Designing a minibinder against dihydroneopterin aldolase

A cysteine marks this site, sitting beside a phenylalanine on a strand, with histidines, prolines and a short helix nearby. The target is 7,8-dihydroneopterin aldolase from a Bacteroidales bacterium, and the binder has 85 residues in three helices. All structures and outcomes here are computed predictions, untested by experiment.

Target: MEIISIEGMQFCSPIGCFAEEKIVHPHFIVDVYISLDASIPMQNDKLESTINYQEVYLLIKHTMEHQHNLIEHASNEIINIILKKYDKALSVKCKIRKTNPPLGGQIAAVAFEATKNR

Starting binder: QIIREEDLKELKEILKDYDKKILESILEDALWALGYFEENGILNDKVIGIKGNRLILKSGESVDKEEEKEQIKRAIKIVKDFLKQ

Predicted starting complex, target first:
Amino acid sequence: MEIISIEGMQFCSPIGCFAEEKIVHPHFIVDVYISLDASIPMQNDKLESTINYQEVYLLIKHTMEHQHNLIEHASNEIINIILKKYDKALSVKCKIRKTNPPLGGQIAAVAFEATKNR
Amino acid sequence: QIIREEDLKELKEILKDYDKKILESILEDALWALGYFEENGILNDKVIGIKGNRLILKSGESVDKEEEKEQIKRAIKIVKDFLKQ
């Protein structure tokens, strides 16, 4: 059981419930971890045998560019689209951090993290 | 993200009651948003493409990319002005 990871993906996204966030889009960091059996691509060195992380990045970017009220919803959509598109994906973990949250304190981020197995 | 004149007016109303730490967070986001826009041209659920210097919207409307950049800069200035109070 192997893992393909895409970490530190940064987006300016229309996600949130605060009134100013529809005008000034917040900053987000997304990490995704995809569990798969990679025994075949580990031996045959062929792109079609694995999950193409360039394609995964574009799916994530597309999802993050849509309006959501909650990072929970955005993360669920990311997990579901990856599981739907890649039969090889056995499990998907997604973490979304909202940086510099406007909570009145010195807080680096608030986050939601979820994992879904096939 | 397409910022209209009514959005800038609404932003001023929203920011009136925020304290400095909240305003600082919003400024950080606005500065990051400008950089992100300069790099990516912001393709959100309303923007379906870019043709020359114009952003093409789902509605069929097009928006001048440099005008949108100026609108982001105007939002930044608004937040900065509230921080000076």

Each step edits the binder and is compared with the current lead, initially the starting design.

Problem: Do S25->A and I26->K improve binding to the target?

Solution: No, predicted binding is far worse. In binder helix 2, S25 rests on target P102 and I26 on target E20 and V24. The variant has no reliable pose, perhaps because a charge replaces a hydrophobic contact.

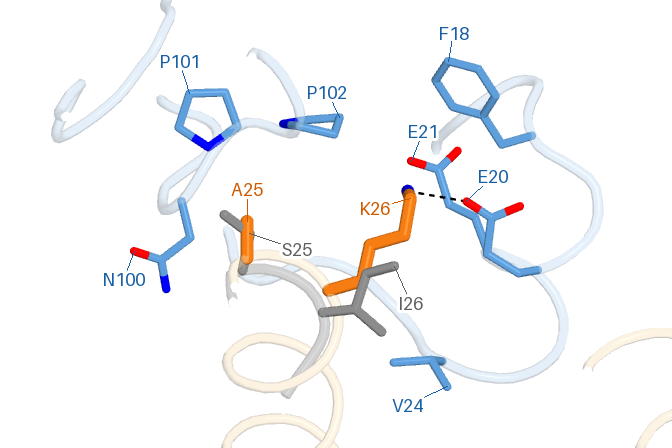
I26->K and S25->A near target E20, V24 and P102, with old side chains gray, new ones orange and target residues blue. Only one of the repeated predictions is pictured each time, with dashes for its possible hydrogen bonds; the description keeps to bonds found in a majority of the models.

Problem: With Y18->F and Y36->S, does the binder hold on as well as before?

Solution: No, it is predicted to hold far less well and cannot be placed confidently. Binder loop residue Y18 loses the hydroxyl that can hydrogen-bond to target E20, while Y36 in helix 2 loses the ring covering target F11 and C12. Either could matter.

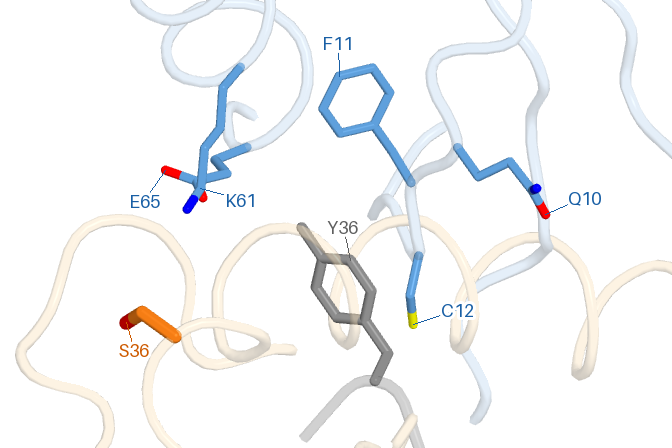
Y36->S, overlaid on the earlier pose, near target F11 and C12.

Problem: Assess whether Y36->R with D45->E is likely to gain or lose affinity.

Solution: It is predicted to lose affinity. Binder R36 trades packing on target F11 and C12 for a hydrogen bond to the target's Q10 backbone. Binder loop residue E45 still touches target H66 but loses the backbone hydrogen bond with target E65.

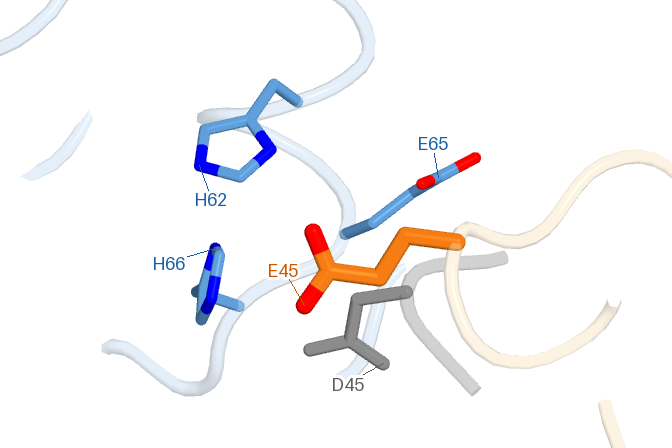
D45->E near target E65 and H66.

Problem: Is binding worse or better with N44->D and A75->I?

Solution: Better, by prediction, and both edits enter the current lead. Binder loop position 44 only grazes target H25 and E65, before and after. I75 in helix 3 brushes target I23 as well as V24, and binder L43 now meets target C12. Snugger hydrophobic packing may help, though such light contacts explain little.

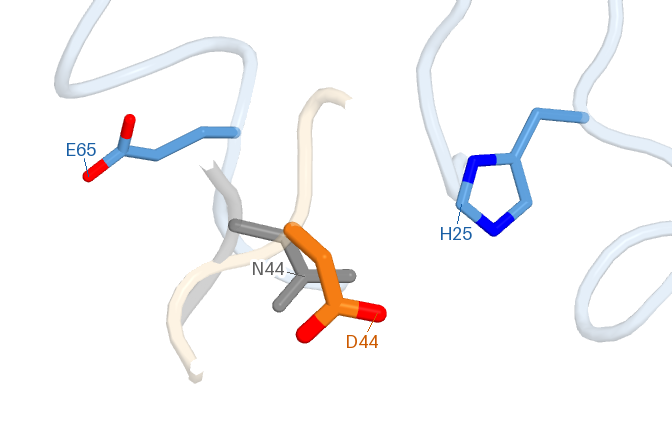
N44->D near target H25 and E65.

Problem: Do D7->K and D44->A weaken or strengthen the association?

Solution: They greatly weaken it in the model, leaving no dependable pose. Binder D7, in helix 1, lies against target I23, and D44 sits near target H25. Losing both acids and adding a lysine may upset the charge balance.

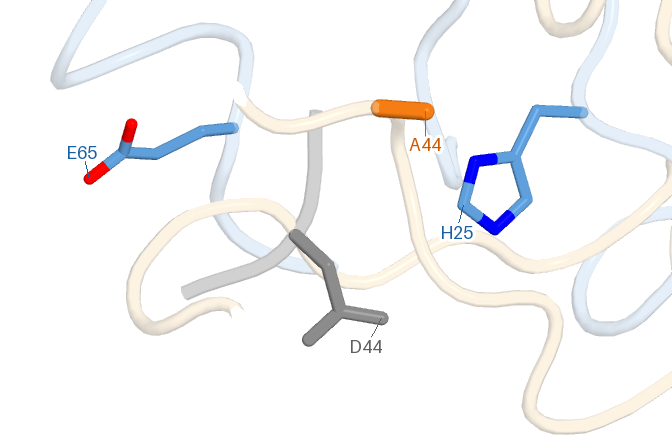
D44->A, overlaid on the earlier pose, near target H25 and E65.

Problem: Determine whether I26->K with I42->M retains, exceeds or falls short of the current lead's binding.

Solution: It falls far short in predicted binding, with no convincing pose. Binder loop residue I42 has no stable target contact to lose. Lysine at 26 has now accompanied two large losses, suggesting that target V24 needs a nonpolar partner.

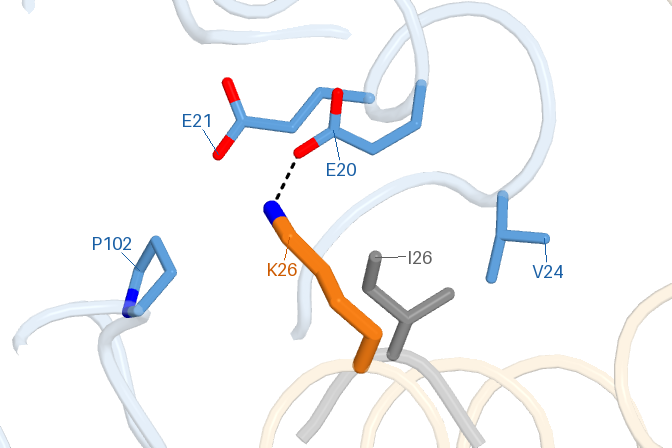
I26->K near target E20 and V24.

Problem: Do L11->T, I22->V and L43->E improve binding?

Solution: No, computed binding is much worse and the pose uncertain. Binder L11 in helix 1 covers target I23 and V24, I22 in helix 2 meets target P102, and L43 meets target C12. All three shrink or turn polar, plausibly removing too much hydrophobic surface.

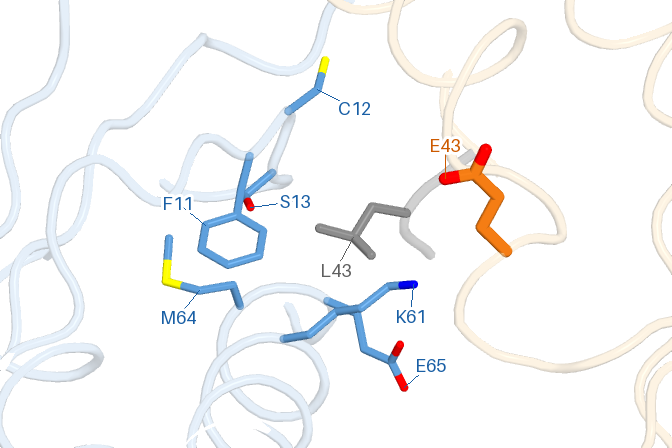
L43->E, overlaid on the earlier pose, near target F11 and C12.

Problem: With S25->A and W32->F, does the binder hold on as well as before?

Solution: Yes, about as well by prediction, and the current lead stays. In helix 2, F32 keeps tryptophan's packing against target Q10, F11, C12 and H27, so a smaller ring seems sufficient. A25 only skims target N100 and P102. Its tolerance here further implicates I26->K in the first step.

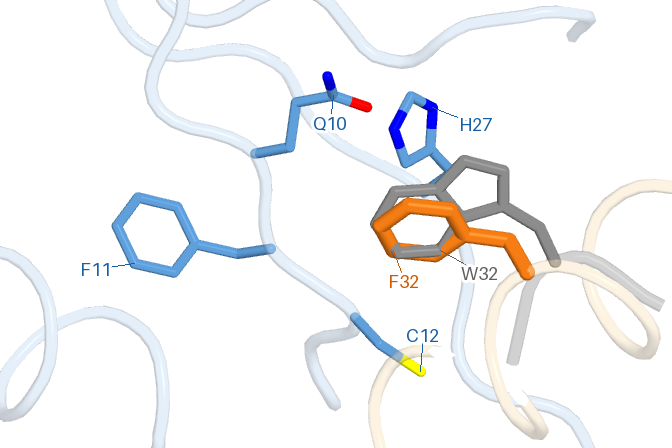
W32->F against target Q10, F11, C12 and H27.

Problem: Assess whether L43->I with I75->A is likely to gain or lose affinity.

Solution: A loss is predicted. Binder residue 43 shifts from target C12 to H25, A75 no longer reaches target I23, and binder L11 lets go of target V24. The hydrophobic cluster seems to loosen.

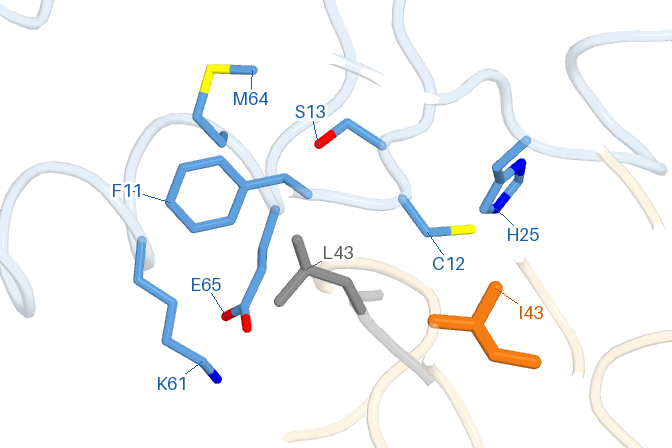
L43->I near target C12 and H25.

Problem: Is binding worse or better with Y18->K and A33->E?

Solution: Worse, the model predicts. Binder K18 forms a salt bridge with target E20 in place of tyrosine's packing and hydrogen bond. In helix 2, where alanine hardly reached target C12, E33 presses on it and hydrogen-bonds to target H25. However, binder E10 loses its salt bridge to target K22, and L43 leaves target C12. Burying glutamate may cost more than it returns.

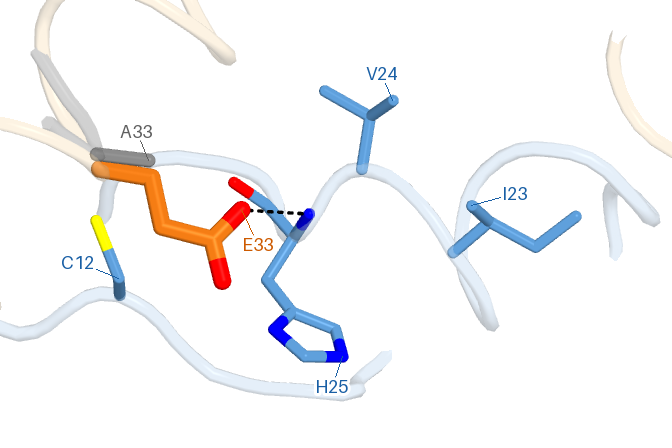
A33->E near target C12 and H25.

Problem: Do E10->Y, L11->V and Y18->W weaken or strengthen the association?

Solution: They sharply weaken the modelled association, and no clear pose emerges. The edits remove binder E10's charge opposite target K22, shorten L11 over target I23 and V24, and enlarge the ring beside target E20. Their effects cannot be separated.

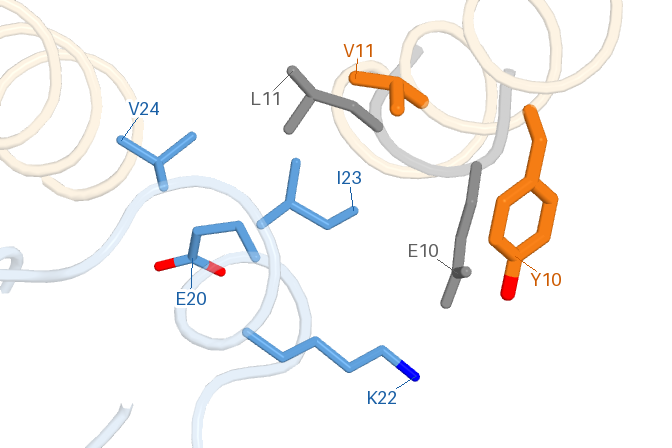
E10->Y and L11->V, overlaid on the earlier pose, near target K22, I23 and V24.

Problem: Determine whether A30->M with A33->F retains, exceeds or falls short of the current lead's binding.

Solution: Its predicted binding falls far short. Both helix 2 alanines only graze the target, whereas M30 presses on target V24 and F33 on target C12 and H25. Binder E10, L11 and W32 lose contact with target K22, I23 and F11 respectively, as though the bulk props the proteins apart.

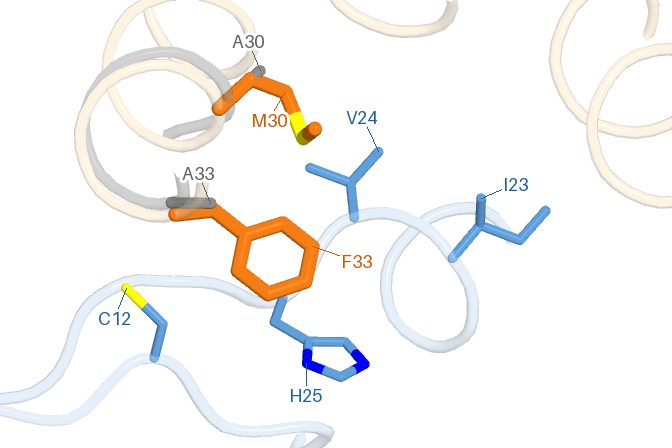
A33->F and A30->M near target C12, V24 and H25.

Problem: Do Y18->V, E28->K and I42->Y improve binding?

Solution: Yes, predicted binding improves greatly, and all three enter the current lead. Binder Y42 reaches the target where isoleucine did not, hydrogen-bonding to K61 and E65 and lying against E65. V18 gives up target E20, and K28 in helix 2 rests on target N100 instead of hydrogen-bonding to it. Binder Q1 gains hydrogen bonds to the target backbone, while E10's salt bridge disappears. Y42 is a plausible source of the gain, but is not tested alone.

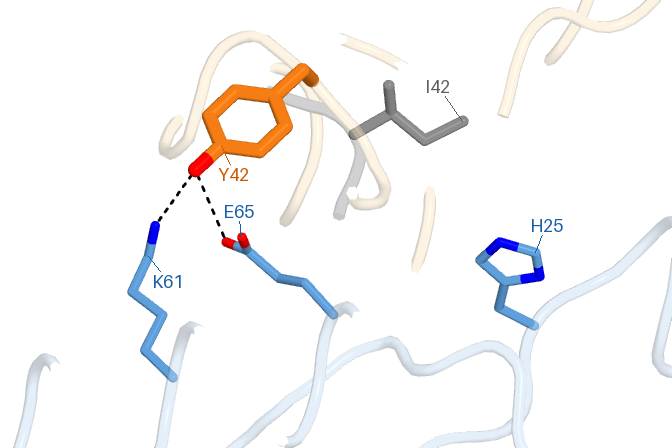
I42->Y near target K61 and E65.

Problem: With Q1->V, K21->R and D44->F, does the binder hold on as well as before?

Solution: No, its predicted hold is far weaker. At the binder's tip, V1 loses glutamine's hydrogen bonds to target K22, I23 and H25. F44 loses aspartate's bond to target H25 and its packing on P14, while R21 in helix 2 still meets target G104. Binder N40 and Y42 also release target K61, suggesting a disrupted polar network.

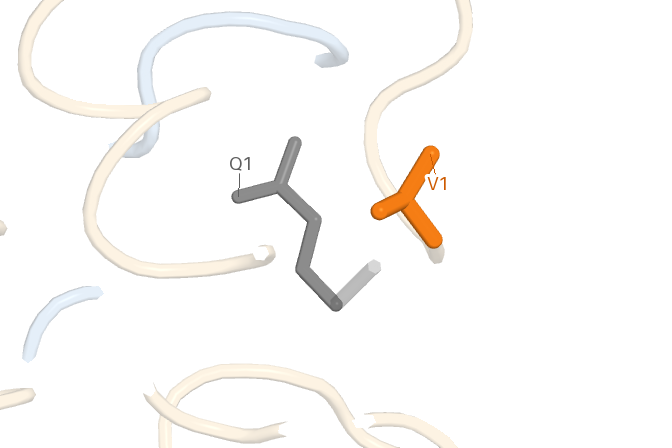
Q1->V, with no target residue close enough to draw.

Problem: Assess whether E10->D, I14->L and S25->T are likely to gain or lose affinity.

Solution: A large loss is predicted, with no trustworthy pose. Binder E10 lies on target I23, I14 in helix 1 on target A19 and E20, and S25 now on target N100. These contacts do not explain why such conservative edits cost so much.

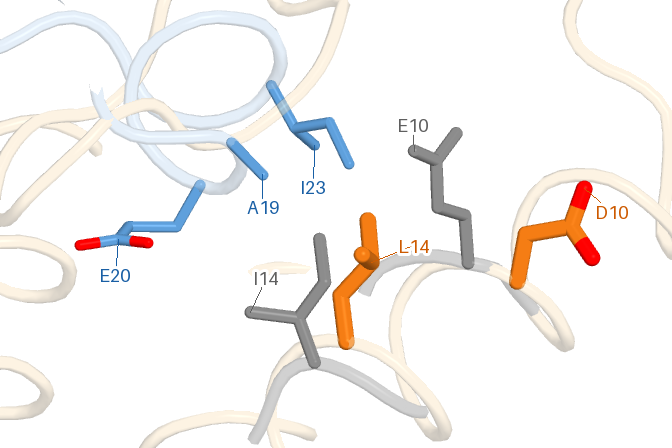
I14->L and E10->D, overlaid on the earlier pose, near target A19, E20 and I23.

Problem: Is binding worse or better with E10->N and V18->Y?

Solution: Better, as modelled, and both are kept. Binder Y18 regains its packing and hydrogen bond with target E20, which probably helps, while N10 draws back from target I23. Binder I75 settles onto target I23 and L43 onto H25, although Q1 loses its bonds to the target backbone.

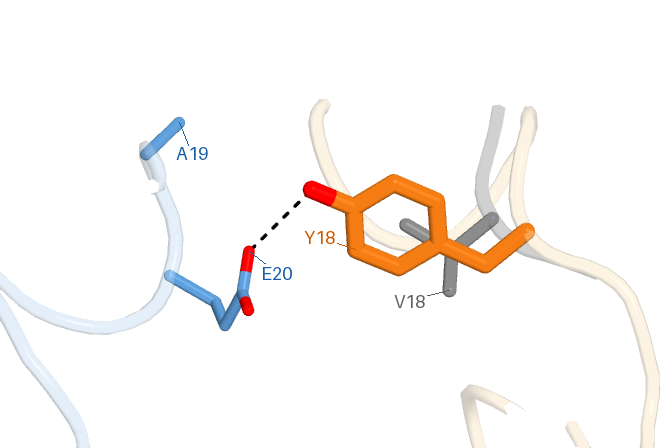
V18->Y near target A19 and E20.

This last design is the best overall, with a confidently modelled interface and far better predicted binding than the start. It carries E10->N, E28->K, I42->Y, N44->D and A75->I.

Final binder: QIIREEDLKNLKEILKDYDKKILESILKDALWALGYFEENGYLDDKVIGIKGNRLILKSGESVDKEEEKEQIKRIIKIVKDFLKQ

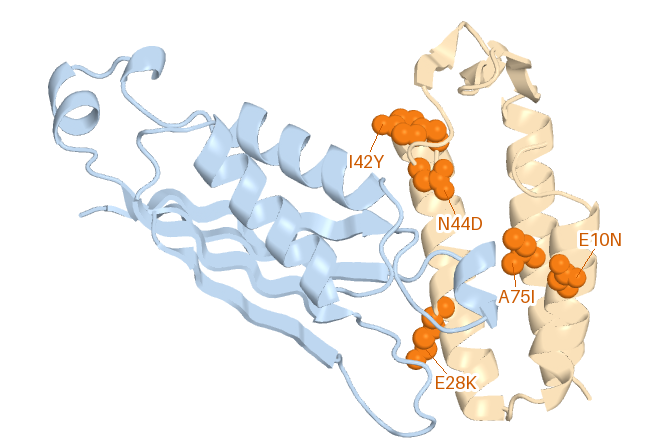
The final complex, with the target pale blue, the binder pale orange and changed side chains as orange spheres.

The predictions favor hydrophobic binder residues at 11, 14, 26 and 75 against target A19, I23 and V24, and aromatic rings at 32 and 36 over the strand bearing target C12. Either tryptophan or phenylalanine appears to serve at 32. Around this core, they favor side chains that both pack and hydrogen-bond: binder Y18 at target E20, Y42 at target K61 and E65, D44 at target H25, and D45 at target E65 and H66.

They disfavor lysine at binder position 26, bulk at 30 and 33, and smaller or polar replacements in the hydrophobic patch. Because the edits come in groups, these preferences remain inferences.